# Editing a helical minibinder against a TTC38-like protein

The starting design is a 68-residue minibinder that lays its first helix across a largely nonpolar patch of the target, with a second helix resting on the edge. The target is a tetratricopeptide repeat protein 38-like from Bilateria, possibly a single domain of it. All structures and binding effects here are predictions, and nothing has been measured.

Target: MSKSWRDCKAWVDYGIPLTTTSNEASKLFDASLTQYVGWYNEESLGGLEATCVKTVEADPNFVMGHVIKNGLDVLGTGRTIRLDQEFDKDIKRMVSLAESNGITDRERKHVNAVRLWAEG

Starting design: MEEELERMLHMLRNEKDALEMFIYLGRPVADDERSRRNVKEAKRRLKEVEKEIREVEKMLEEVRRANQ

In silico complex, binder last:
């Protein structure tokens, strides 16, 4: 049977609370990181890229969902905002959400890192 | 030479940030041997990158002083 992914409570219990209240987004975020850290694709979820997309779709306001999706785009494909108007929109949406939502200092550091990576 | 060192420093700092994020977010999900090995390797690489940053910073200071 499929792996049981971590919900919001599980992340709080570990000591790294996520800034989403969606258990679906939380579980998809776990699955995204698990695939990334383990260097594999989970077929039941369609693989790493699809899982990242599903995470953002499950909670479009979840800043760290966007951070992971955009960060992996840069690191995996070398996308930059200079050459890719759609990626520029994605980065701007991430930054705007980070400014509009309460996020931790660590999360802001990650947003800034991904933005700088995307600028090249 | 100064521009080359500045580009190296930029790349190293980007790598440092990527490694720090990988380690921080990877620890709670590293449940199997491969994932734990990947986090351990990232920690090892981070130490190397931090050393390289210090070396490049020192070289950059020397070049800037010599250009005065």

Along the binder's first helix, Asn14, Asp17, Ala18 and Met21 gather around target Trp117, and Glu20 forms a salt bridge with target Lys109. Further on, binder Leu25 and Val29 meet target Leu33, while binder Pro28 nestles against target Trp11, Tyr14 and Ile16. From the second helix, Arg34 and Asn38 reach target Trp39.

Each variant is compared with the parent sequence, the best design up to that point.

## D17S and S35I

With D17S and S35I, the design ranks lower. Binder Asp17 lay against target Ala113 and Trp117, whereas serine hydrogen-bonds to that tryptophan. Binder Ile35 presses more closely on target Val37 and Gly38, and binder Asp31 loses its salt bridge to target Arg6. Either edit could be responsible.

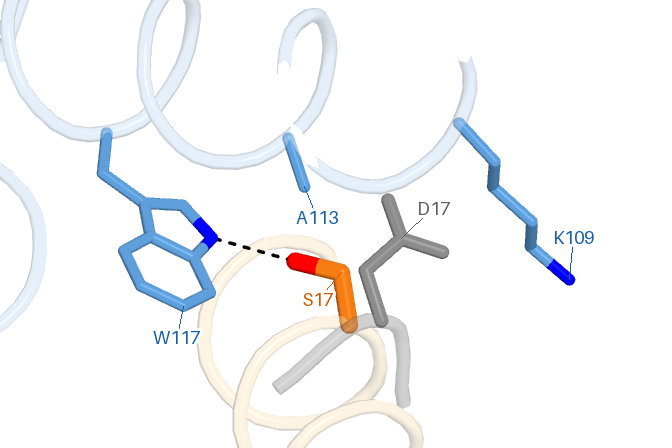
D17S beside target Lys109, Ala113 and Trp117, with the old side chain gray, the new one orange and target residues blue. These views use one predicted model apiece and draw its polar contacts as dashes; only those that persist from model to model count as bonds in the text.

## F22V and N38L

Combining F22V and N38L reduces predicted binding. In the parent sequence, Phe22 touches target Tyr36 and Val37, and Asn38 hydrogen-bonds to the backbone of target Val37. Valine has less reach than phenylalanine, and leucine's side chain cannot make that bond. The variant has no reliable placement, so these explanations are tentative.

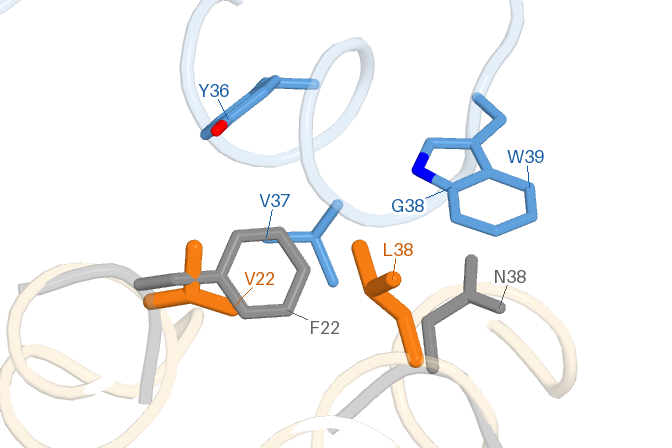
N38L and F22V, laid onto the earlier pose, near target Tyr36, Val37, Gly38 and Trp39.

## M21L and R34L

The M21L and R34L variant ranks worse. Binder Met21 had fitted against target His110 and Trp117, while binder Arg34 bonded to the backbone of target Gly38. Branched leucine may fit less easily than flexible methionine, but the new contacts are uncertain and neither edit is isolated.

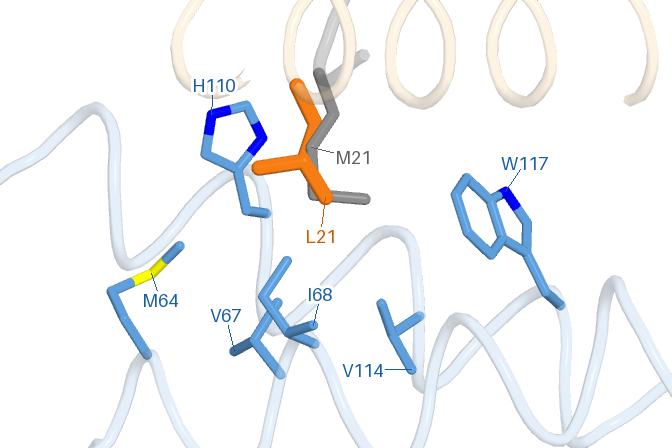
M21L among target Met64, Val67, Ile68, His110, Val114 and Trp117.

## F22I and N38W

F22I with N38W ranks far lower. The binder gives up the ring beside target Tyr36 and the amide bonded to target Val37, and it finds no dependable pose. A bulky tryptophan may be hard to accommodate so near the target's backbone.

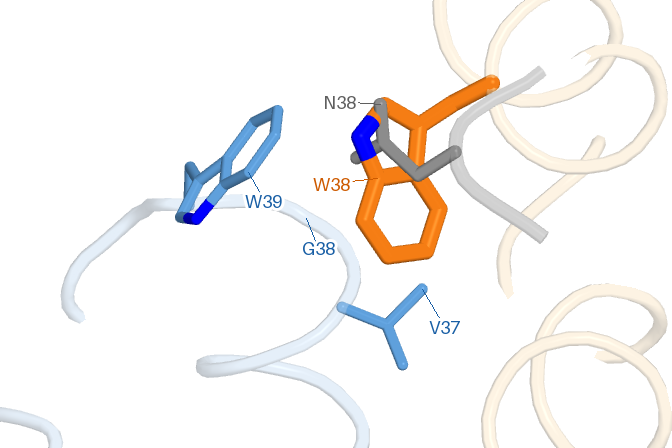
N38W next to target Val37, Gly38 and Trp39.

## S35L

On its own, S35L reduces predicted binding. Binder Ser35 only grazes target Val37 and Gly38, while leucine settles against both. The added contact brings no benefit, suggesting that this edge suits a small or polar side chain.

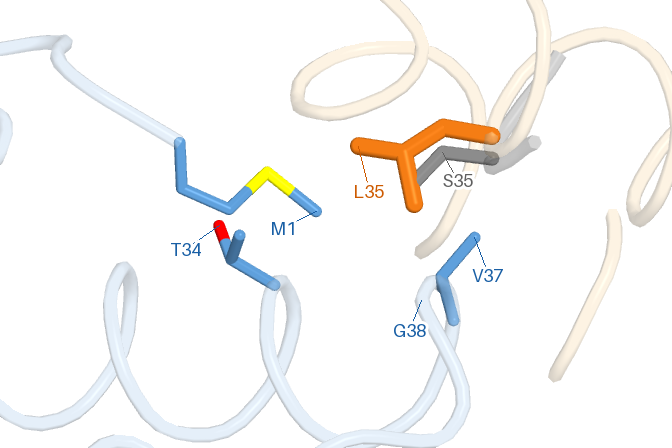
S35L near target Thr34, Val37 and Gly38.

## D31L and R34V

Predicted binding improves with D31L and R34V, and both enter the parent sequence. Asp31, in the binder's loop, formed salt bridges with target Lys3 and Arg6, but leucine has no lasting partner. Binder Val34 merely brushes target Gly38, where arginine made a hydrogen bond and also leaned on target Trp39. These lost contacts do not explain the gain, though they show that the design can do without them.

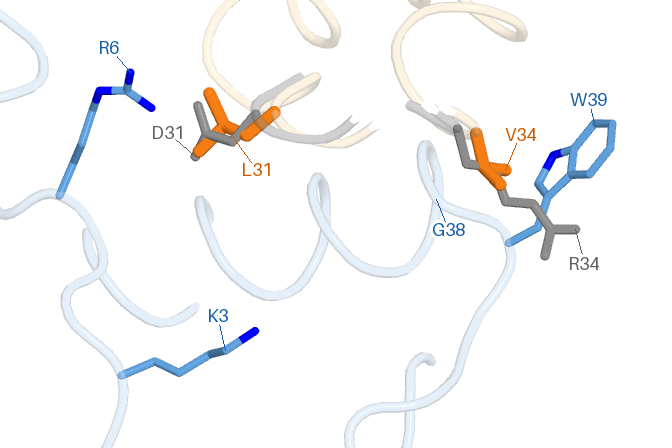
R34V and D31L with target Lys3, Arg6, Gly38 and Trp39.

## H10R and A18M

Adding H10R and A18M ranks higher, and both are carried forward. Binder Ala18 reached only target Trp117, whereas methionine also reaches target Leu75, Ala113 and Val114. A long, flexible, nonpolar side chain plausibly fills this hydrophobic area better. Binder position 10 has little contact before or after, making A18M the likelier contributor, although it is not tested alone.

The neighbors adjust too. Binder Asn14 now hydrogen-bonds through its side chain to the backbone of target Ala113 and Trp117, while binder Asp17 loses touch with that alanine and binder Met21 with that tryptophan.

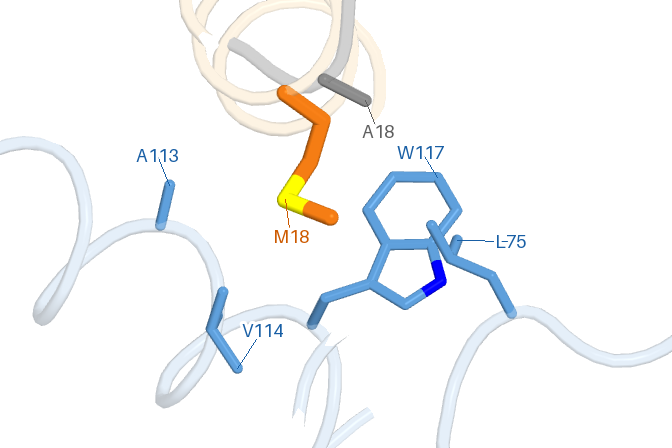
A18M with target Leu75, Ala113, Val114 and Trp117.

## V29S

The single edit V29S ranks far worse. Binder Val29 sits against target Leu33, Thr34 and Val37, and with serine there the binder cannot be placed with confidence. A smaller, polar side chain probably leaves this mostly greasy patch poorly covered.

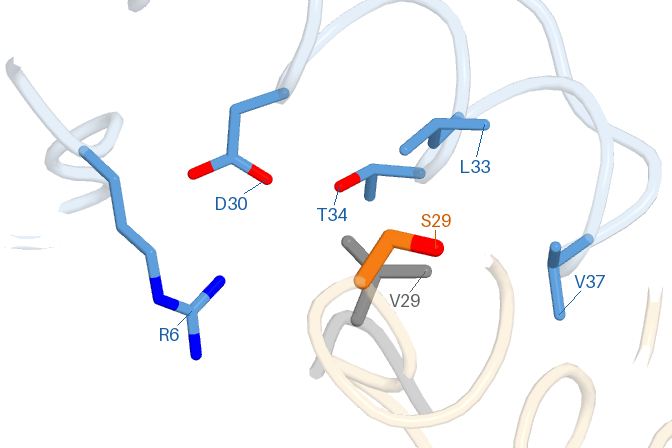
V29S, laid onto the earlier pose, facing target Leu33, Thr34 and Val37.

## V34T and S35N

Together, V34T and S35N rank lower. Binder Thr34 keeps valine's contact with target Gly38. Binder Ser35 by now hydrogen-bonds to that glycine's backbone, and asparagine retains the bond while adding one to the backbone of target Thr34. Elsewhere, binder Asn14 loses its bond to target Trp117, so a local gain may be offset at a distance.

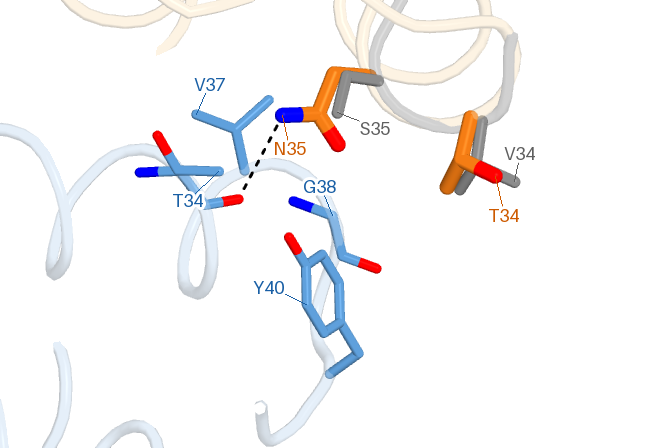
S35N and V34T beside target Thr34, Val37, Gly38 and Tyr40.

## E15R and V29S

Pairing E15R with V29S sharply reduces predicted binding. Binder Glu15 had rested on target Trp117, and binder Val29 on the patch around target Leu33, but the variant's arrangement is unclear. Because V29S alone causes a large drop, this says little about the arginine.

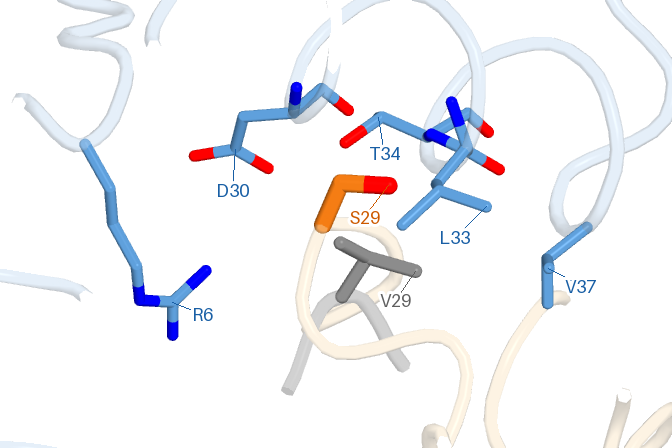
V29S in this variant, laid onto the earlier pose, near target Leu33, Thr34 and Val37.

## N14T and E15Y

The design ranks worse with N14T and E15Y. Binder Thr14 touches target Ala113 and Trp117 but lacks asparagine's hydrogen bonds to their backbone. Binder Tyr15 lies on target Trp117, as glutamate did. Binder Met18 and Met21 also lose some packing, which hints that the asparagine helps seat this stretch of helix, though the tyrosine could share the blame.

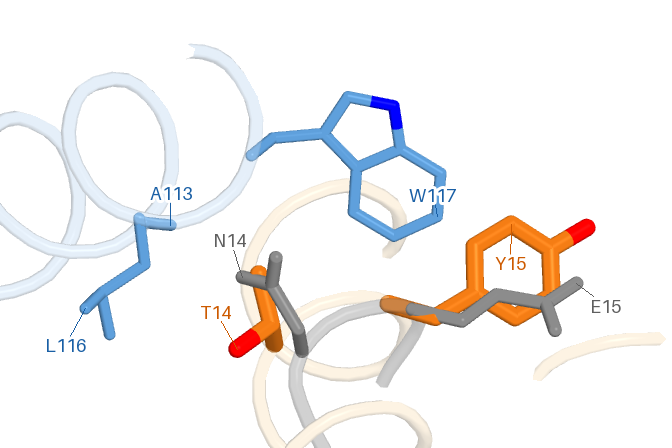
N14T and E15Y by target Ala113, Leu116 and Trp117.

## P28V

P28V alone ranks far lower. Valine keeps the backbone hydrogen bond to target Arg6 and the contacts with target Trp11 and Tyr14, but trades packing on target Ile16 for packing on that arginine. Further away, binder Met18 loses target Leu75, binder Met21 loses target Val114, and binder Asn14 loses its bond to target Trp117. Proline's compact ring may fit this aromatic corner in a way that positions the whole helix.

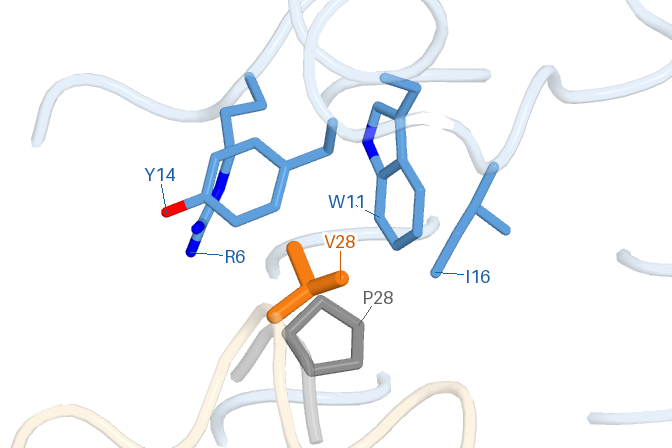
P28V among target Arg6, Trp11, Tyr14 and Ile16.

## E15V and P28E

Predicted binding is greatly reduced by E15V and P28E. No trustworthy pose shows whether binder Val15 still meets target Trp117. Replacing binder Pro28 with glutamate would bring a charge against target Trp11, Tyr14 and Ile16, a likely mismatch.

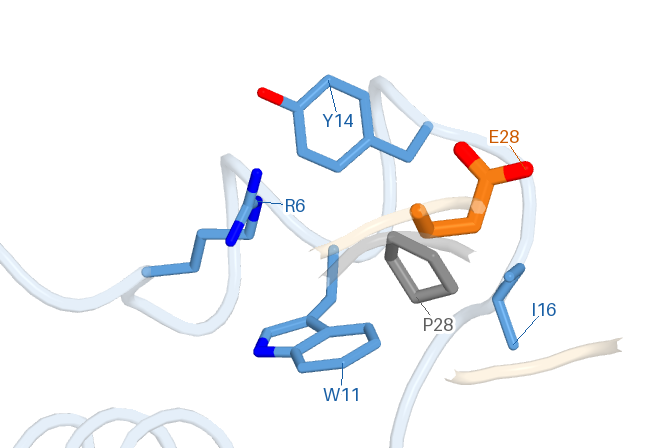
P28E with target Arg6, Trp11, Tyr14 and Ile16.

## N14M and N38G

The variant carrying N14M and N38G ranks far worse. Both binder asparagines bonded to the target's backbone, at opposite ends of the interface. Neither methionine nor glycine offers an equivalent side-chain amide, which may be why the binder's position becomes uncertain.

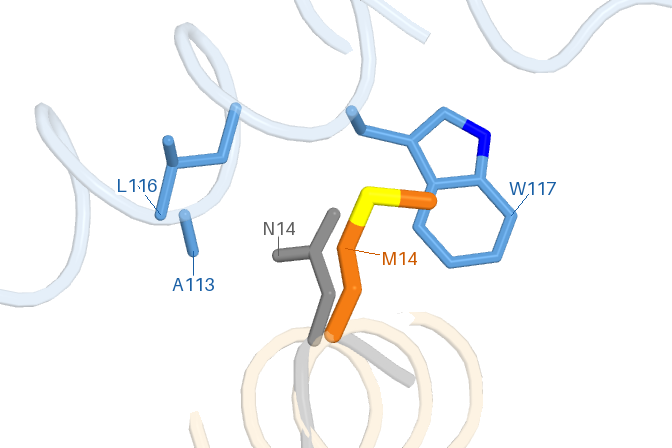
N14M, laid onto the earlier pose, near target Ala113, Leu116 and Trp117.

## G26I and P28W

With G26I and P28W, the design ranks far lower. Binder Gly26 scarcely met target Val37, while binder Pro28 occupied the corner at target Trp11. Both replacements add considerable bulk and could crowd the interface, though there is no reliable structure to confirm it.

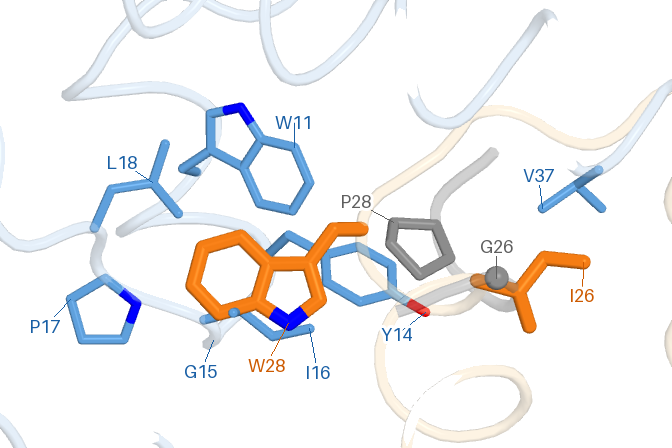
P28W and G26I near target Trp11, Tyr14, Ile16 and Val37.

## F22L

F22L improves predicted binding and is kept. Where binder Phe22 touched target Tyr36 and Val37, leucine meets target Leu75, and binder Leu25 gains contact with target Ile68. Leucine may let the helix settle better on this aliphatic surface. Valine and isoleucine, tried here earlier, branch closer to the backbone, but each came with an edit to binder Asn38, so their own effects remain unknown.

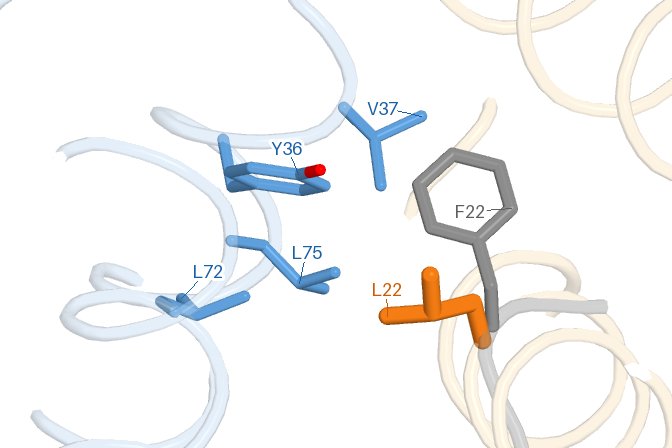
F22L among target Tyr36, Val37, Leu72 and Leu75.

## The best design: H10R, A18M, F22L, D31L and R34V

With these five edits, the design ranks far higher than the start, and its interface is predicted with confidence.

Final design: MEEELERMLRMLRNEKDMLEMLIYLGRPVALDEVSRRNVKEAKRRLKEVEKEIREVEKMLEEVRRANQ

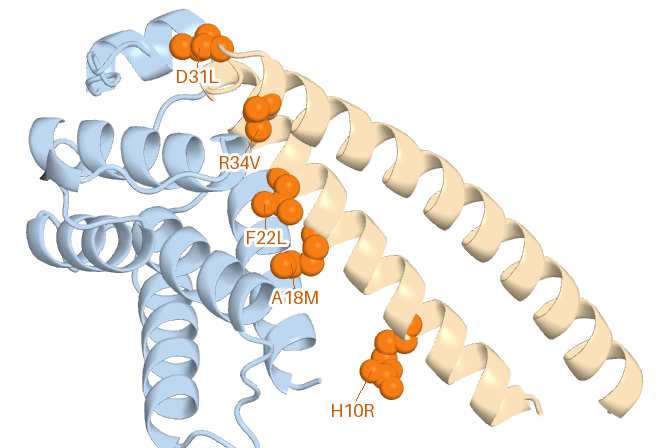
The whole final complex, with the target pale blue, the binder pale orange and side chains that differ from the start as orange spheres.

## What this target wants

The predictions favor a helix with a nonpolar face. Binder Met18 and Met21 cover the area around target Val114, binder Leu22 meets target Leu75, and binder Leu25 and Val29 cover target Leu33. The clearest evidence supports leucine at 22, proline at 28 beside target Trp11 and Tyr14, and a hydrophobic valine at 29, since each position is tested by a single edit.

Around that face, the predictions favor polar side chains that bond to the target's backbone: binder Ser35 and, on evidence from paired edits only, Asn14 and Asn38. Binder Asp17 and Glu20 pair with target Lys109 in the final model, whereas the loop's original salt bridges appear dispensable.

The changes to avoid, by these predictions, are replacing binder Pro28, putting a small polar residue at 29, enlarging Ser35 and removing the flanking asparagines.